The target is the DNA-protecting protein DprA from Clostridia.

Target sequence: MEYKIIKINEKEYPKKLKKIYAPPQELYVLGNSEILNENSIAIVGCRNCSTYGANMAKKFGYELSKKGINIISGLARGIDTYSHIGSLMANGKTIAVLGSGLDKIYPAENKKLCKAIIEKGGAIITEFPIGTKPEKTNFPIRNRIISGLSDGILVIEAKERSGTLITVGYGLEQGKEIFVIPRKYNK

Starting minibinder sequence: MSSLRFAFELVGRLAELSGASREEVRRRLERSMERFERLGDISEDSEDVERAVELMLEVLRRARRRRR

Predicted starting complex, target first:
């Protein structure tokens, strides 16, 4: 596996990420490290999304990518996955931020998605070294990088899951624009 | 459940996670709600999504100018 390590004091380290509270001291990067400071939107939402949520995530990922905006998400099931797919459908550059080492892609079904992301000029990144297992406590920590790399955060179909809220909380702390997709169905 | 309603119900939690006051979090969410109202009922139609994206890009452009 051929990857880069980018330390916080190096020129290549993303400027937006350096400014957050408790920035990662180094990043492990597969793929295109040169896009990490480009204009970007994080798309986040629930893992167990509706057909509506999936379609909206794909469409926003697609349309934002057509406008030259990189899509950042966490490679999780649901909204994350569909957001990456939408970007790829537009031949966009998308960035997946992991809660594990680069050698421990989670969920396993998204290994092919990671390959596609890299092939289209995107990147897979993490603060966790090779060998780090995808422990549940890593994912909330990872979320600060999702928001930290982005210029704004688009929330599609948030549920009572704390993961999406944690990313929004980091975004608020970091002064990021927050966009919430309206829905008619209030139940 | 609605993403927007869910966010408002959790102002206290978001304040804790962000380190901001409850009032600041509420104000930020109200601004997002105003954007939500301008977007209207966004259908899966490509034209609705394109309008939403254009609005988002304008918001981000304004934010960049304020930071210069």
């Amino acid at each position: 596996m051929e990857y880069k390590i980018i330390k916080i004091n190096e020129k290549e380290y993303p400027k937006k990420l350096k400014k957050i509270y408790a920035p990662p001291q180094e990043l492990y990067v597969l793929g295109n490290s040169e896009i990490l400071n480009e204009n970007s939107i994080a798309i986040v939402g629930c893992r167990n999304c509706s057909t509506y949520g999936a379609n909206m995530a794909k469409k926003f990922g697609y349309e934002l990518s057509k406008k030259g905006i990189n899509i950042i998400s966490g490679l999780a099931r649901g909204i994350d996955t569909y957001s990456h797919i939408g970007s790829l459908m537009a031949n966009g550059k998308t960035i997946a931020v992991l809660g594990s080492g680069l050698d421990k892609i989670y969920p396993a079904e998204n290994k092919k998605l990671c390959k596609a992301i890299i092939e289209k000029g995107g990147a897979i990144i993490t603060e966790f070294p090779i060998g780090t297992k995808p422990e549940k406590t890593n994912f909330p920590i990872r979320n600060r990088i999702i928001s930290g790399l982005s210029d704004g955060i688009l929330v599609i179909e948030a549920k009572e899951r704390s993961g999406t809220l944690i990313t929004v909380g980091y975004g608020l702390e970091q002064g990021k624009e927050i966009f919430v997709i309206p829905r008619k169905y209030n139940k | 459940m609605s993403s927007l309603r869910f966010a408002f119900e959790l102002v206290g939690r978001l304040a804790e996670l962000s380190g901001a006051s409850r009032e600041e979090v509420r104000r930020r969410l109200e601004r997002s709600m105003e954007r939500f109202e301008r977007l209207g009922d966004i259908s899966e139609d490509s034209e609705d999504v394109e309008r939403a994206v254009e609005l988002m890009l304008e918001v981000l452009r304004r934010a960049r100018r304020r930071r210069r």

All structures and binding effects described here are computed rather than measured.

## Candidate 1

The Asp41→Glu + Glu44→Gln + Val53→Arg variant seems, by prediction, to have much lower affinity than the starting design. No reliable placement on the target emerges. Originally, binder loop residue Asp41 forms a salt bridge with target Lys184, Glu44 hydrogen-bonds to target Asn55, and Val53 in helix 3 rests against target Phe60, Glu63 and Leu64. A long, charged arginine in that largely nonpolar site is a plausible cause, though no edit is isolated. The start remains the working design.

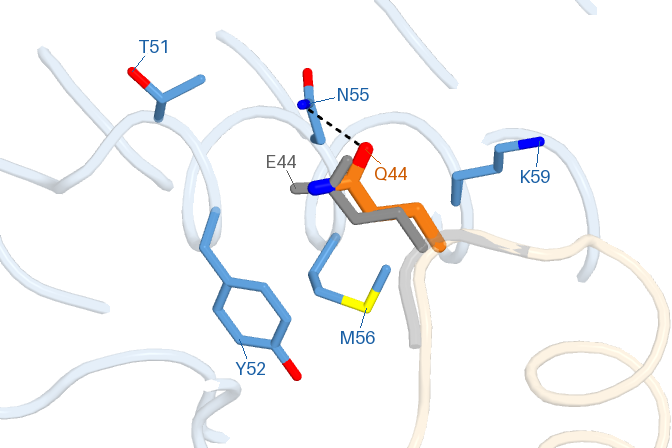
Glu44→Gln beside target Tyr52, Asn55, Met56 and Lys59, with the old side chain gray, the new one orange and target residues blue. Only one of the repeated predictions is pictured each time, with dashes for its possible hydrogen bonds; a bond that most other predictions lack is treated as absent in the text.

## Candidate 2

Once Glu50→Asn is made, the binder is predicted to grip about as tightly as the working design. Binder Glu50, in helix 3, lies against target Glu63, bringing two negative charges together. Asparagine removes that repulsion but keeps only a glancing contact, so neutralizing the position appears insufficient. The edit is not kept.

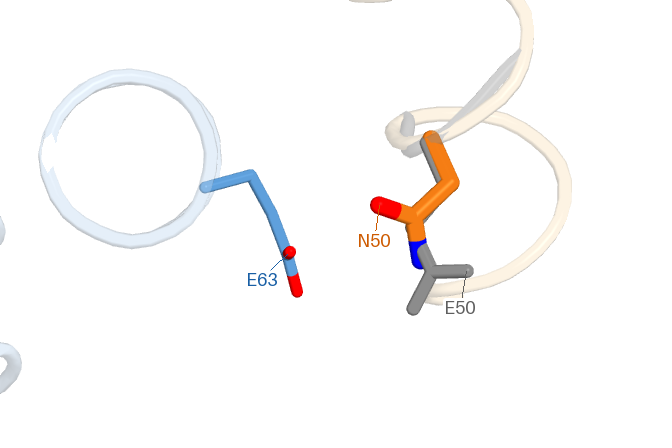
Glu50→Asn beside target Glu63.

## Candidate 3

Here is what Phe6→Glu + Glu44→Asp + Arg64→Lys does: it leaves predicted affinity about unchanged. In binder helix 1, position 6 gives up contact with target Ala158 and only brushes target Arg183 and Asn186. The other edits preserve charge and polar contacts: binder Asp44 still hydrogen-bonds to target Asn55 and Lys59, and binder Lys64 still pairs with target Asn39 and Asp151. None is carried forward.

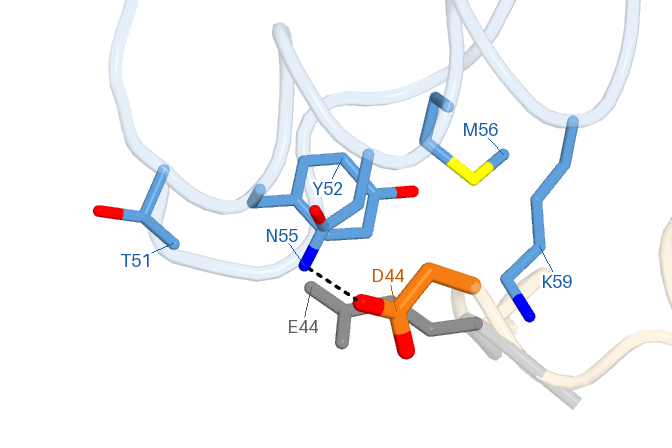
Glu44→Asp with target Tyr52, Asn55, Met56 and Lys59.

## Candidate 4

For Leu10→Asn + Arg35→Tyr + Val59→Gly, computed affinity appears higher than the working design's. In binder helix 2, Tyr35 replaces a salt bridge to target Glu177 with a hydrogen bond and lays its ring against target Glu177 and Phe179. Gly59 in helix 3 gives up most of valine's contact with that same pair, possibly leaving room for the ring. Asn10 in helix 1 still meets target Leu165.

Elsewhere, binder Arg31 takes over the salt bridge, and binder Ser3 gains a hydrogen bond to the backbone of target Ile156. The credit cannot be divided among the edits, and all three enter the working design.

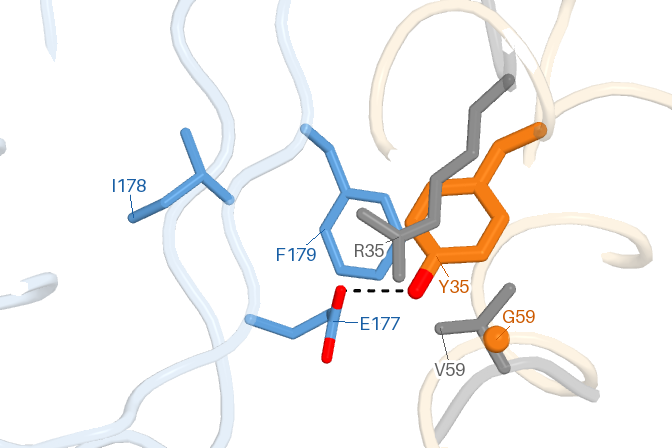
Arg35→Tyr + Val59→Gly with target Glu177, Ile178 and Phe179.

## Candidate 5

With Ala7→Leu in place, the binder is expected to hold the target more tightly than the working design does. Alanine at this helix 1 position has no lasting target contact, whereas leucine just reaches target Leu165, Val168 and Val180. Extending toward this nonpolar patch probably helps, although the contact is light. Binder Asp41 also gains a hydrogen bond to the backbone of target Lys184, and contact with target Gly169 passes from binder Ser18 to Leu17. The edit is kept.

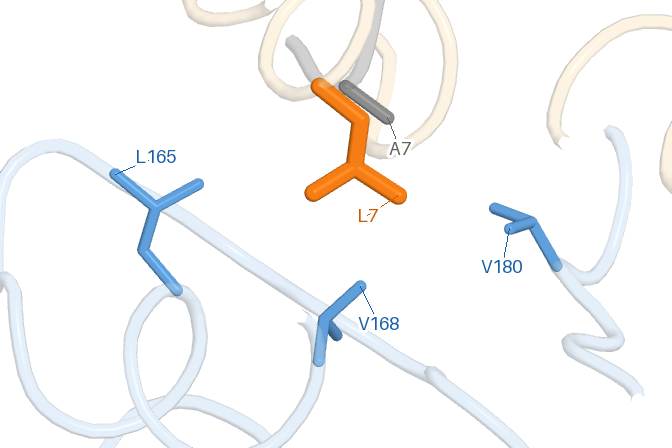
Ala7→Leu with target Leu165, Val168 and Val180.

## Candidate 6

The predicted effect of Val49→Ile is to keep affinity about where it is. In helix 3, either side chain sits against target Met56, Lys59, Phe60 and Glu63, while binder Glu44 loses its contact with target Met56. The extra carbon seems to fit without finding a new partner. The working design retains valine.

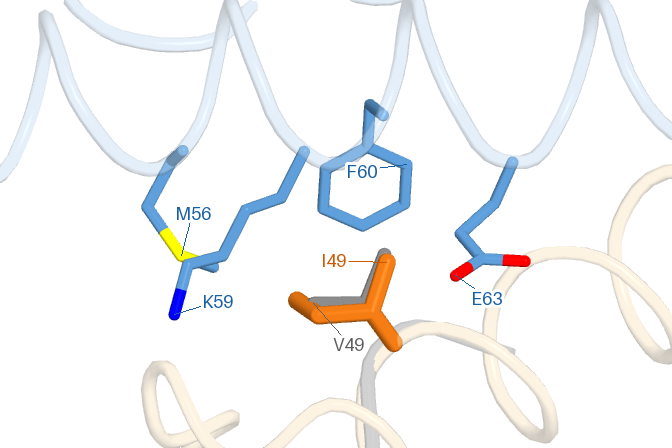
Val49→Ile with target Met56, Lys59, Phe60 and Glu63.

## Candidate 7

The Arg62→Gln variant seems to match the working design in modelled affinity. Neither residue at this helix 3 position makes a persistent target contact, which probably explains why removing the charge matters little. The edit is dropped.

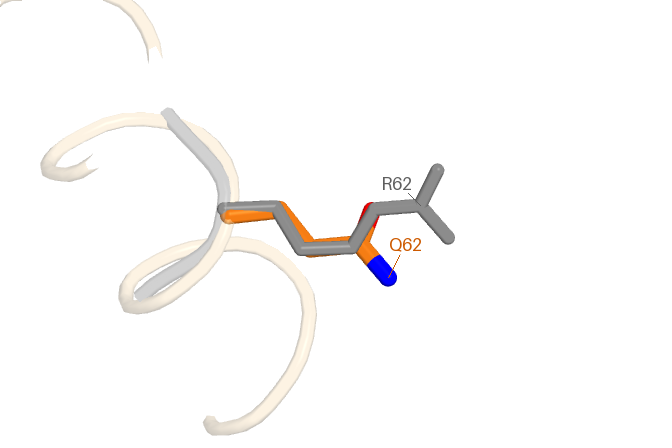
Arg62→Gln, with no target residue close enough to draw.

## Candidate 8

Once Ser3→Lys + Arg13→Ile + Asp41→Phe is made, the predicted grip is much looser than the working design's. Binder Ser3, early in helix 1, hydrogen-bonds to the backbone of target Ile156 and Ala158; lysine loses those bonds and leans on target Glu157. Binder Phe41 touches target Tyr52 and Lys184 but loses the hydrogen bond to the latter's backbone, while Ile13 maintains contact with target Leu165. The lost bonds at position 3 are a reasonable suspect, but the edits' effects cannot be separated. All are discarded.

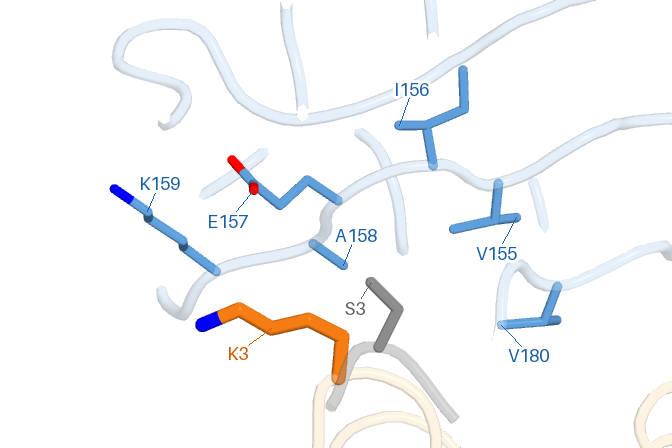
Ser3→Lys with target Ile156, Glu157 and Ala158.

## Candidate 9

Here is what Ser3→His does alone: it lowers predicted affinity. Histidine still hydrogen-bonds to the backbone of target Ile156 and Ala158 and adds packing against target Ile156, Glu157 and Arg183, so the contacts do not explain the loss. A small hydroxyl may simply fit this stretch of backbone more comfortably than a ring. Serine stays.

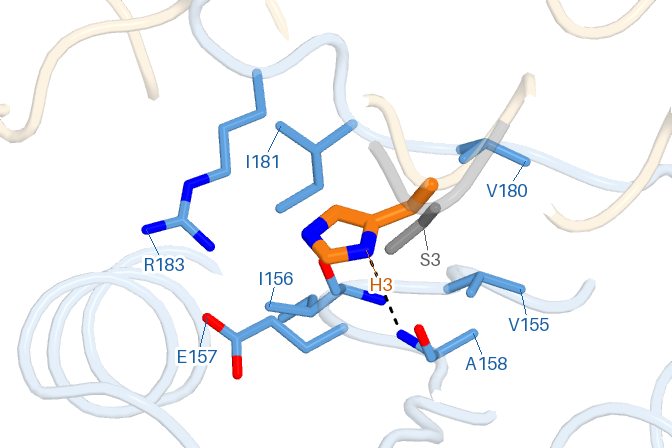
Ser3→His with target Ile156, Glu157, Ala158 and Arg183.

## Candidate 10

For Phe6→Met + Asp41→His + Arg64→Glu, computed affinity looks about the same as the working design's. Binder Phe6 now spans target Ala158, Lys159, Glu160 and Leu165, of which methionine retains only Ala158. Binder His41 touches target Lys184 without hydrogen-bonding, and Glu64 in helix 3 lets go of target Asn39 and Asp151. These contacts may be dispensable, or offset by new packing of binder Leu7 and Ser32 against target Val168 and Ile178, respectively. The edits are not kept.

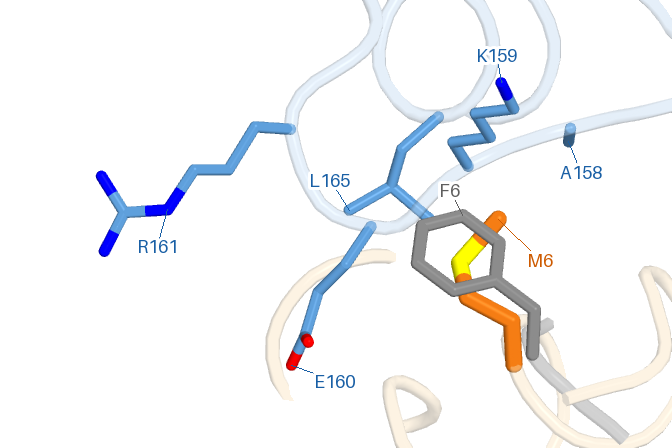
Phe6→Met with target Ala158, Lys159, Glu160 and Leu165.

## Candidate 11

After Arg22→Glu, the binder is expected to hold on about as firmly as the working design. This helix 2 position has no stable target contact with either charge. Binder Asp41 loses its hydrogen bond to the backbone of target Lys184, again suggesting that this bond contributes little. Arginine is retained.

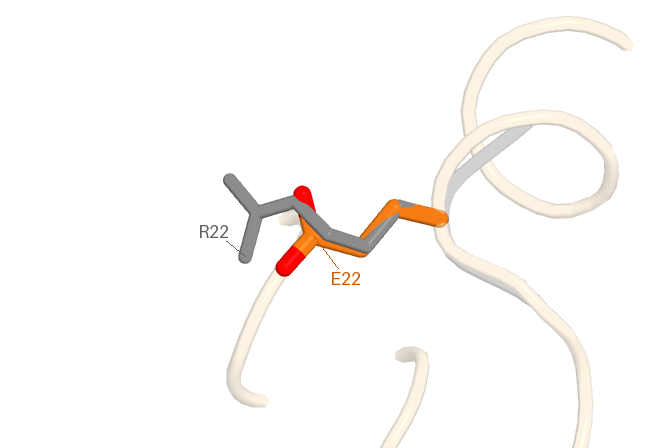
Arg22→Glu, with no target residue near enough to show.

## Candidate 12

The modelled effect of Ser3→His + Val53→Phe + Met56→Asp is a large drop in affinity. The variant has no dependable bound structure, so only the old contacts offer clues. Binder Met56, in helix 3, nestles among target Ile41, Phe60, Leu64, Leu154 and Phe179, where burying a charged aspartate should be costly. Binder Phe53 may crowd the adjoining surface, and His3 is already predicted to be unfavorable alone. Any of them could contribute, and none is kept.

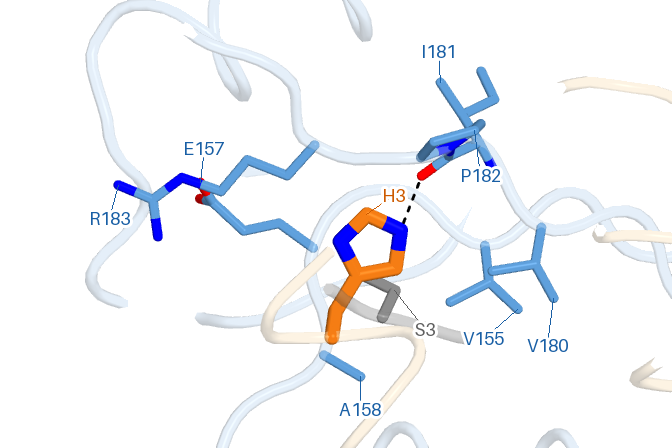
Ser3→His with target Glu157, Ala158 and Arg183.

## Candidate 13

The Phe6→Asp + Leu57→Asn + Arg64→Leu variant seems to have far lower predicted affinity than the working design. Binder Asp6 retains only target Ala158, and binder Leu64 loses the polar links to target Asn39 and Asp151. In helix 3, Asn57 merely grazes target Lys67 and Ile69, against which leucine sits closely. Because positions 6 and 64 tolerate other replacements, lost nonpolar packing at position 57 is the likeliest explanation, though it is not tested alone. The working design is unchanged.

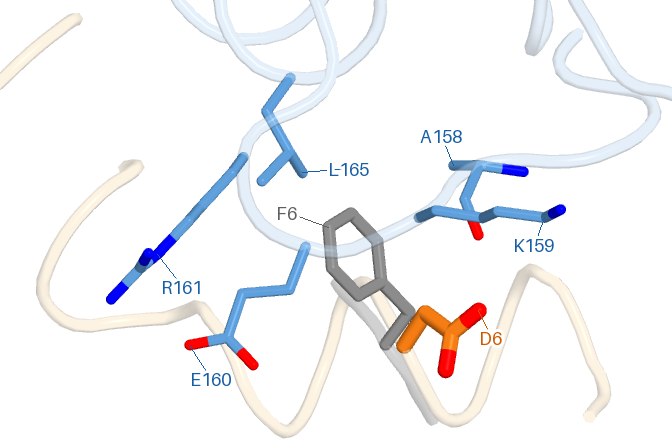
Phe6→Asp with target Ala158, Lys159, Glu160 and Leu165.

## Candidate 14

With Ala63→Ser + Arg64→Lys + Arg67→Lys, the binder is predicted to grip about as tightly as the working design. At the end of helix 3, Ser63 adds a hydrogen bond to target Glu177. The lysines only skim target Asn39, Asp151 and Gly175, losing the arginines' hydrogen bonds and salt bridge. Either the changes balance or these polar contacts matter little. The edits are left behind.

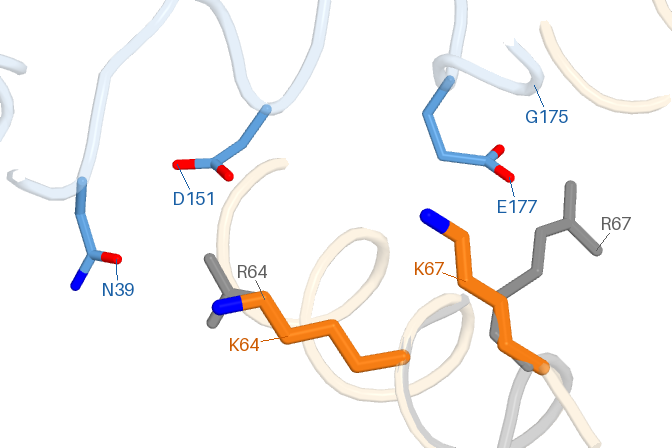
Arg64→Lys + Arg67→Lys with target Asn39, Asp151, Gly175 and Glu177.

## Candidate 15

Here is what Phe6→Ile does: it keeps computed affinity roughly level. Isoleucine touches only Lys159 of the target surface that the ring covers. Binder Arg13 also leaves target Leu165, and binder Glu9 approaches the like charge of target Glu160. This single edit suggests that position 6 does not need an aromatic ring, but it is not adopted.

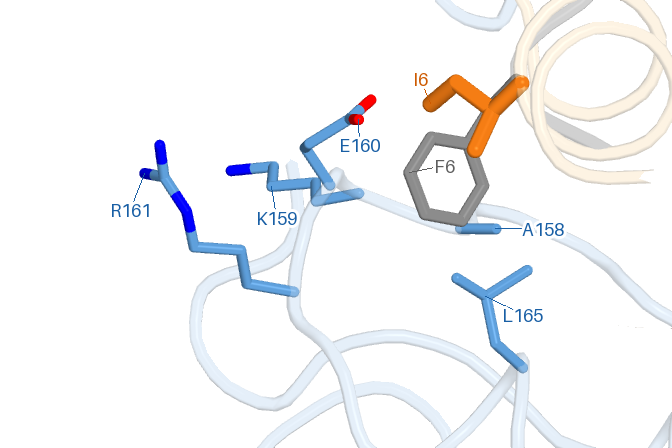
Phe6→Ile with target Ala158, Lys159, Glu160 and Leu165.

## Candidate 16

For Phe36→Leu, predicted affinity appears similar to the working design's. In helix 2, phenylalanine lies along target Phe179, Val180, Ile181 and Pro182, while leucine reaches only Ile181. Binder Leu7 settles against target Val168, which might compensate, but the contacts do not clearly explain the tolerance. Phenylalanine stays.

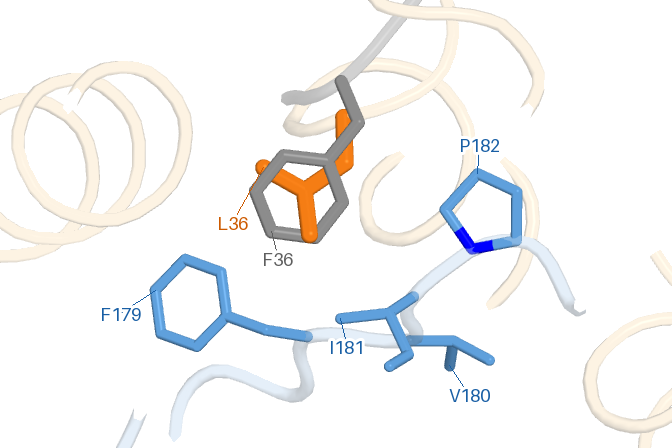
Phe36→Leu with target Phe179, Val180, Ile181 and Pro182.

## Candidate 17

Once Leu4→Met + Ser32→Ala + Glu50→Arg is made, the binder is expected to grip more tightly than the working design. Binder Arg50 turns the repulsion with target Glu63 into a salt bridge. Met4 in helix 1 keeps the contact with target Val180, and Ala32 in helix 2 trades hydrogen bonds to the backbone of target Ile178 and Val180 for packing against Ile178. Binder Phe36 and Ile42 also gain contact with target Leu154 and Met56, respectively.

The new charge pair is an appealing explanation, and fits the lack of gain from neutral Asn50, but no variant isolates it. All three edits are carried forward.

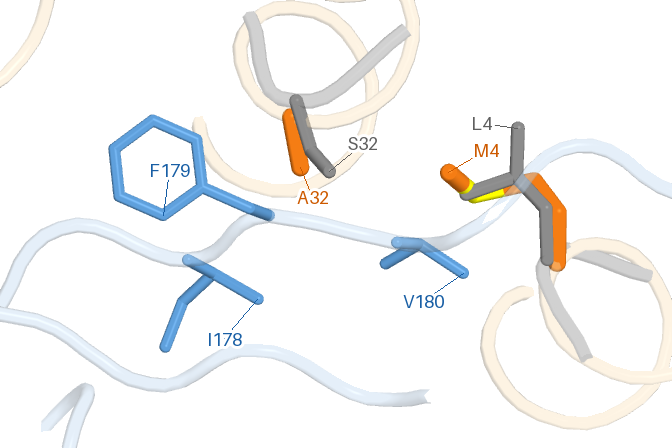
Ser32→Ala + Leu4→Met with target Ile178, Phe179 and Val180.

## The final design

Candidate 17 is the best design overall, with predicted binding far stronger than the start's. It carries Leu4→Met + Ala7→Leu + Leu10→Asn + Ser32→Ala + Arg35→Tyr + Glu50→Arg + Val59→Gly, and its interface is modelled with confidence.

Final sequence: MSSMRFLFENVGRLAELSGASREEVRRRLERAMEYFERLGDISEDSEDVRRAVELMLEGLRRARRRRR

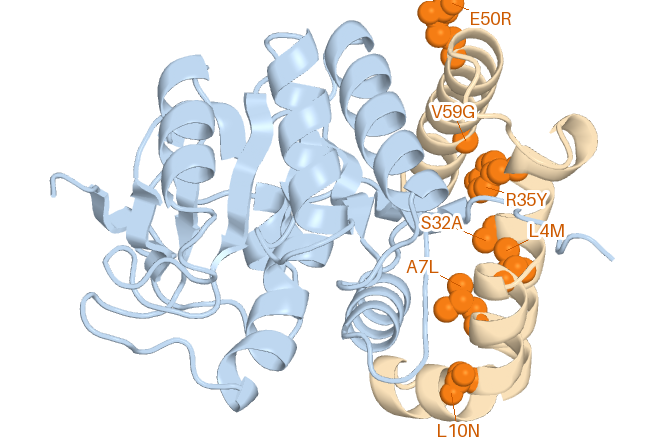
The whole final complex, with the target pale blue, the binder pale orange and side chains that differ from the start as orange spheres.

## What DprA wants from a binder

The predictions favor a nonpolar face on binder helix 3, with Val53, Met56 and Leu57 covering the target surface around Ile41, Phe60, Leu64 and Ile69. Every candidate that puts a charged or polar residue at these positions fares much worse, although always alongside other edits. Beside this face, Arg50 complements target Glu63 as part of a favorable combination.

In binder helix 1, the predictions favor a small hydrogen-bonding Ser3 against the backbone of target Ile156 and Ala158, and leucine over alanine at position 7, near target Val168. Both preferences have support from single edits. In helix 2, Tyr35 (introduced with Gly59 and Asn10) and a small Ala32 belong to favorable combinations and lie along the target strand from Glu177 to Phe179.

Binder positions 6, 22, 36, 49, 62 and 64 each accept at least one replacement with little predicted change. The edits to avoid are bulky residues at position 3 and charged or polar residues within the nonpolar face of helix 3.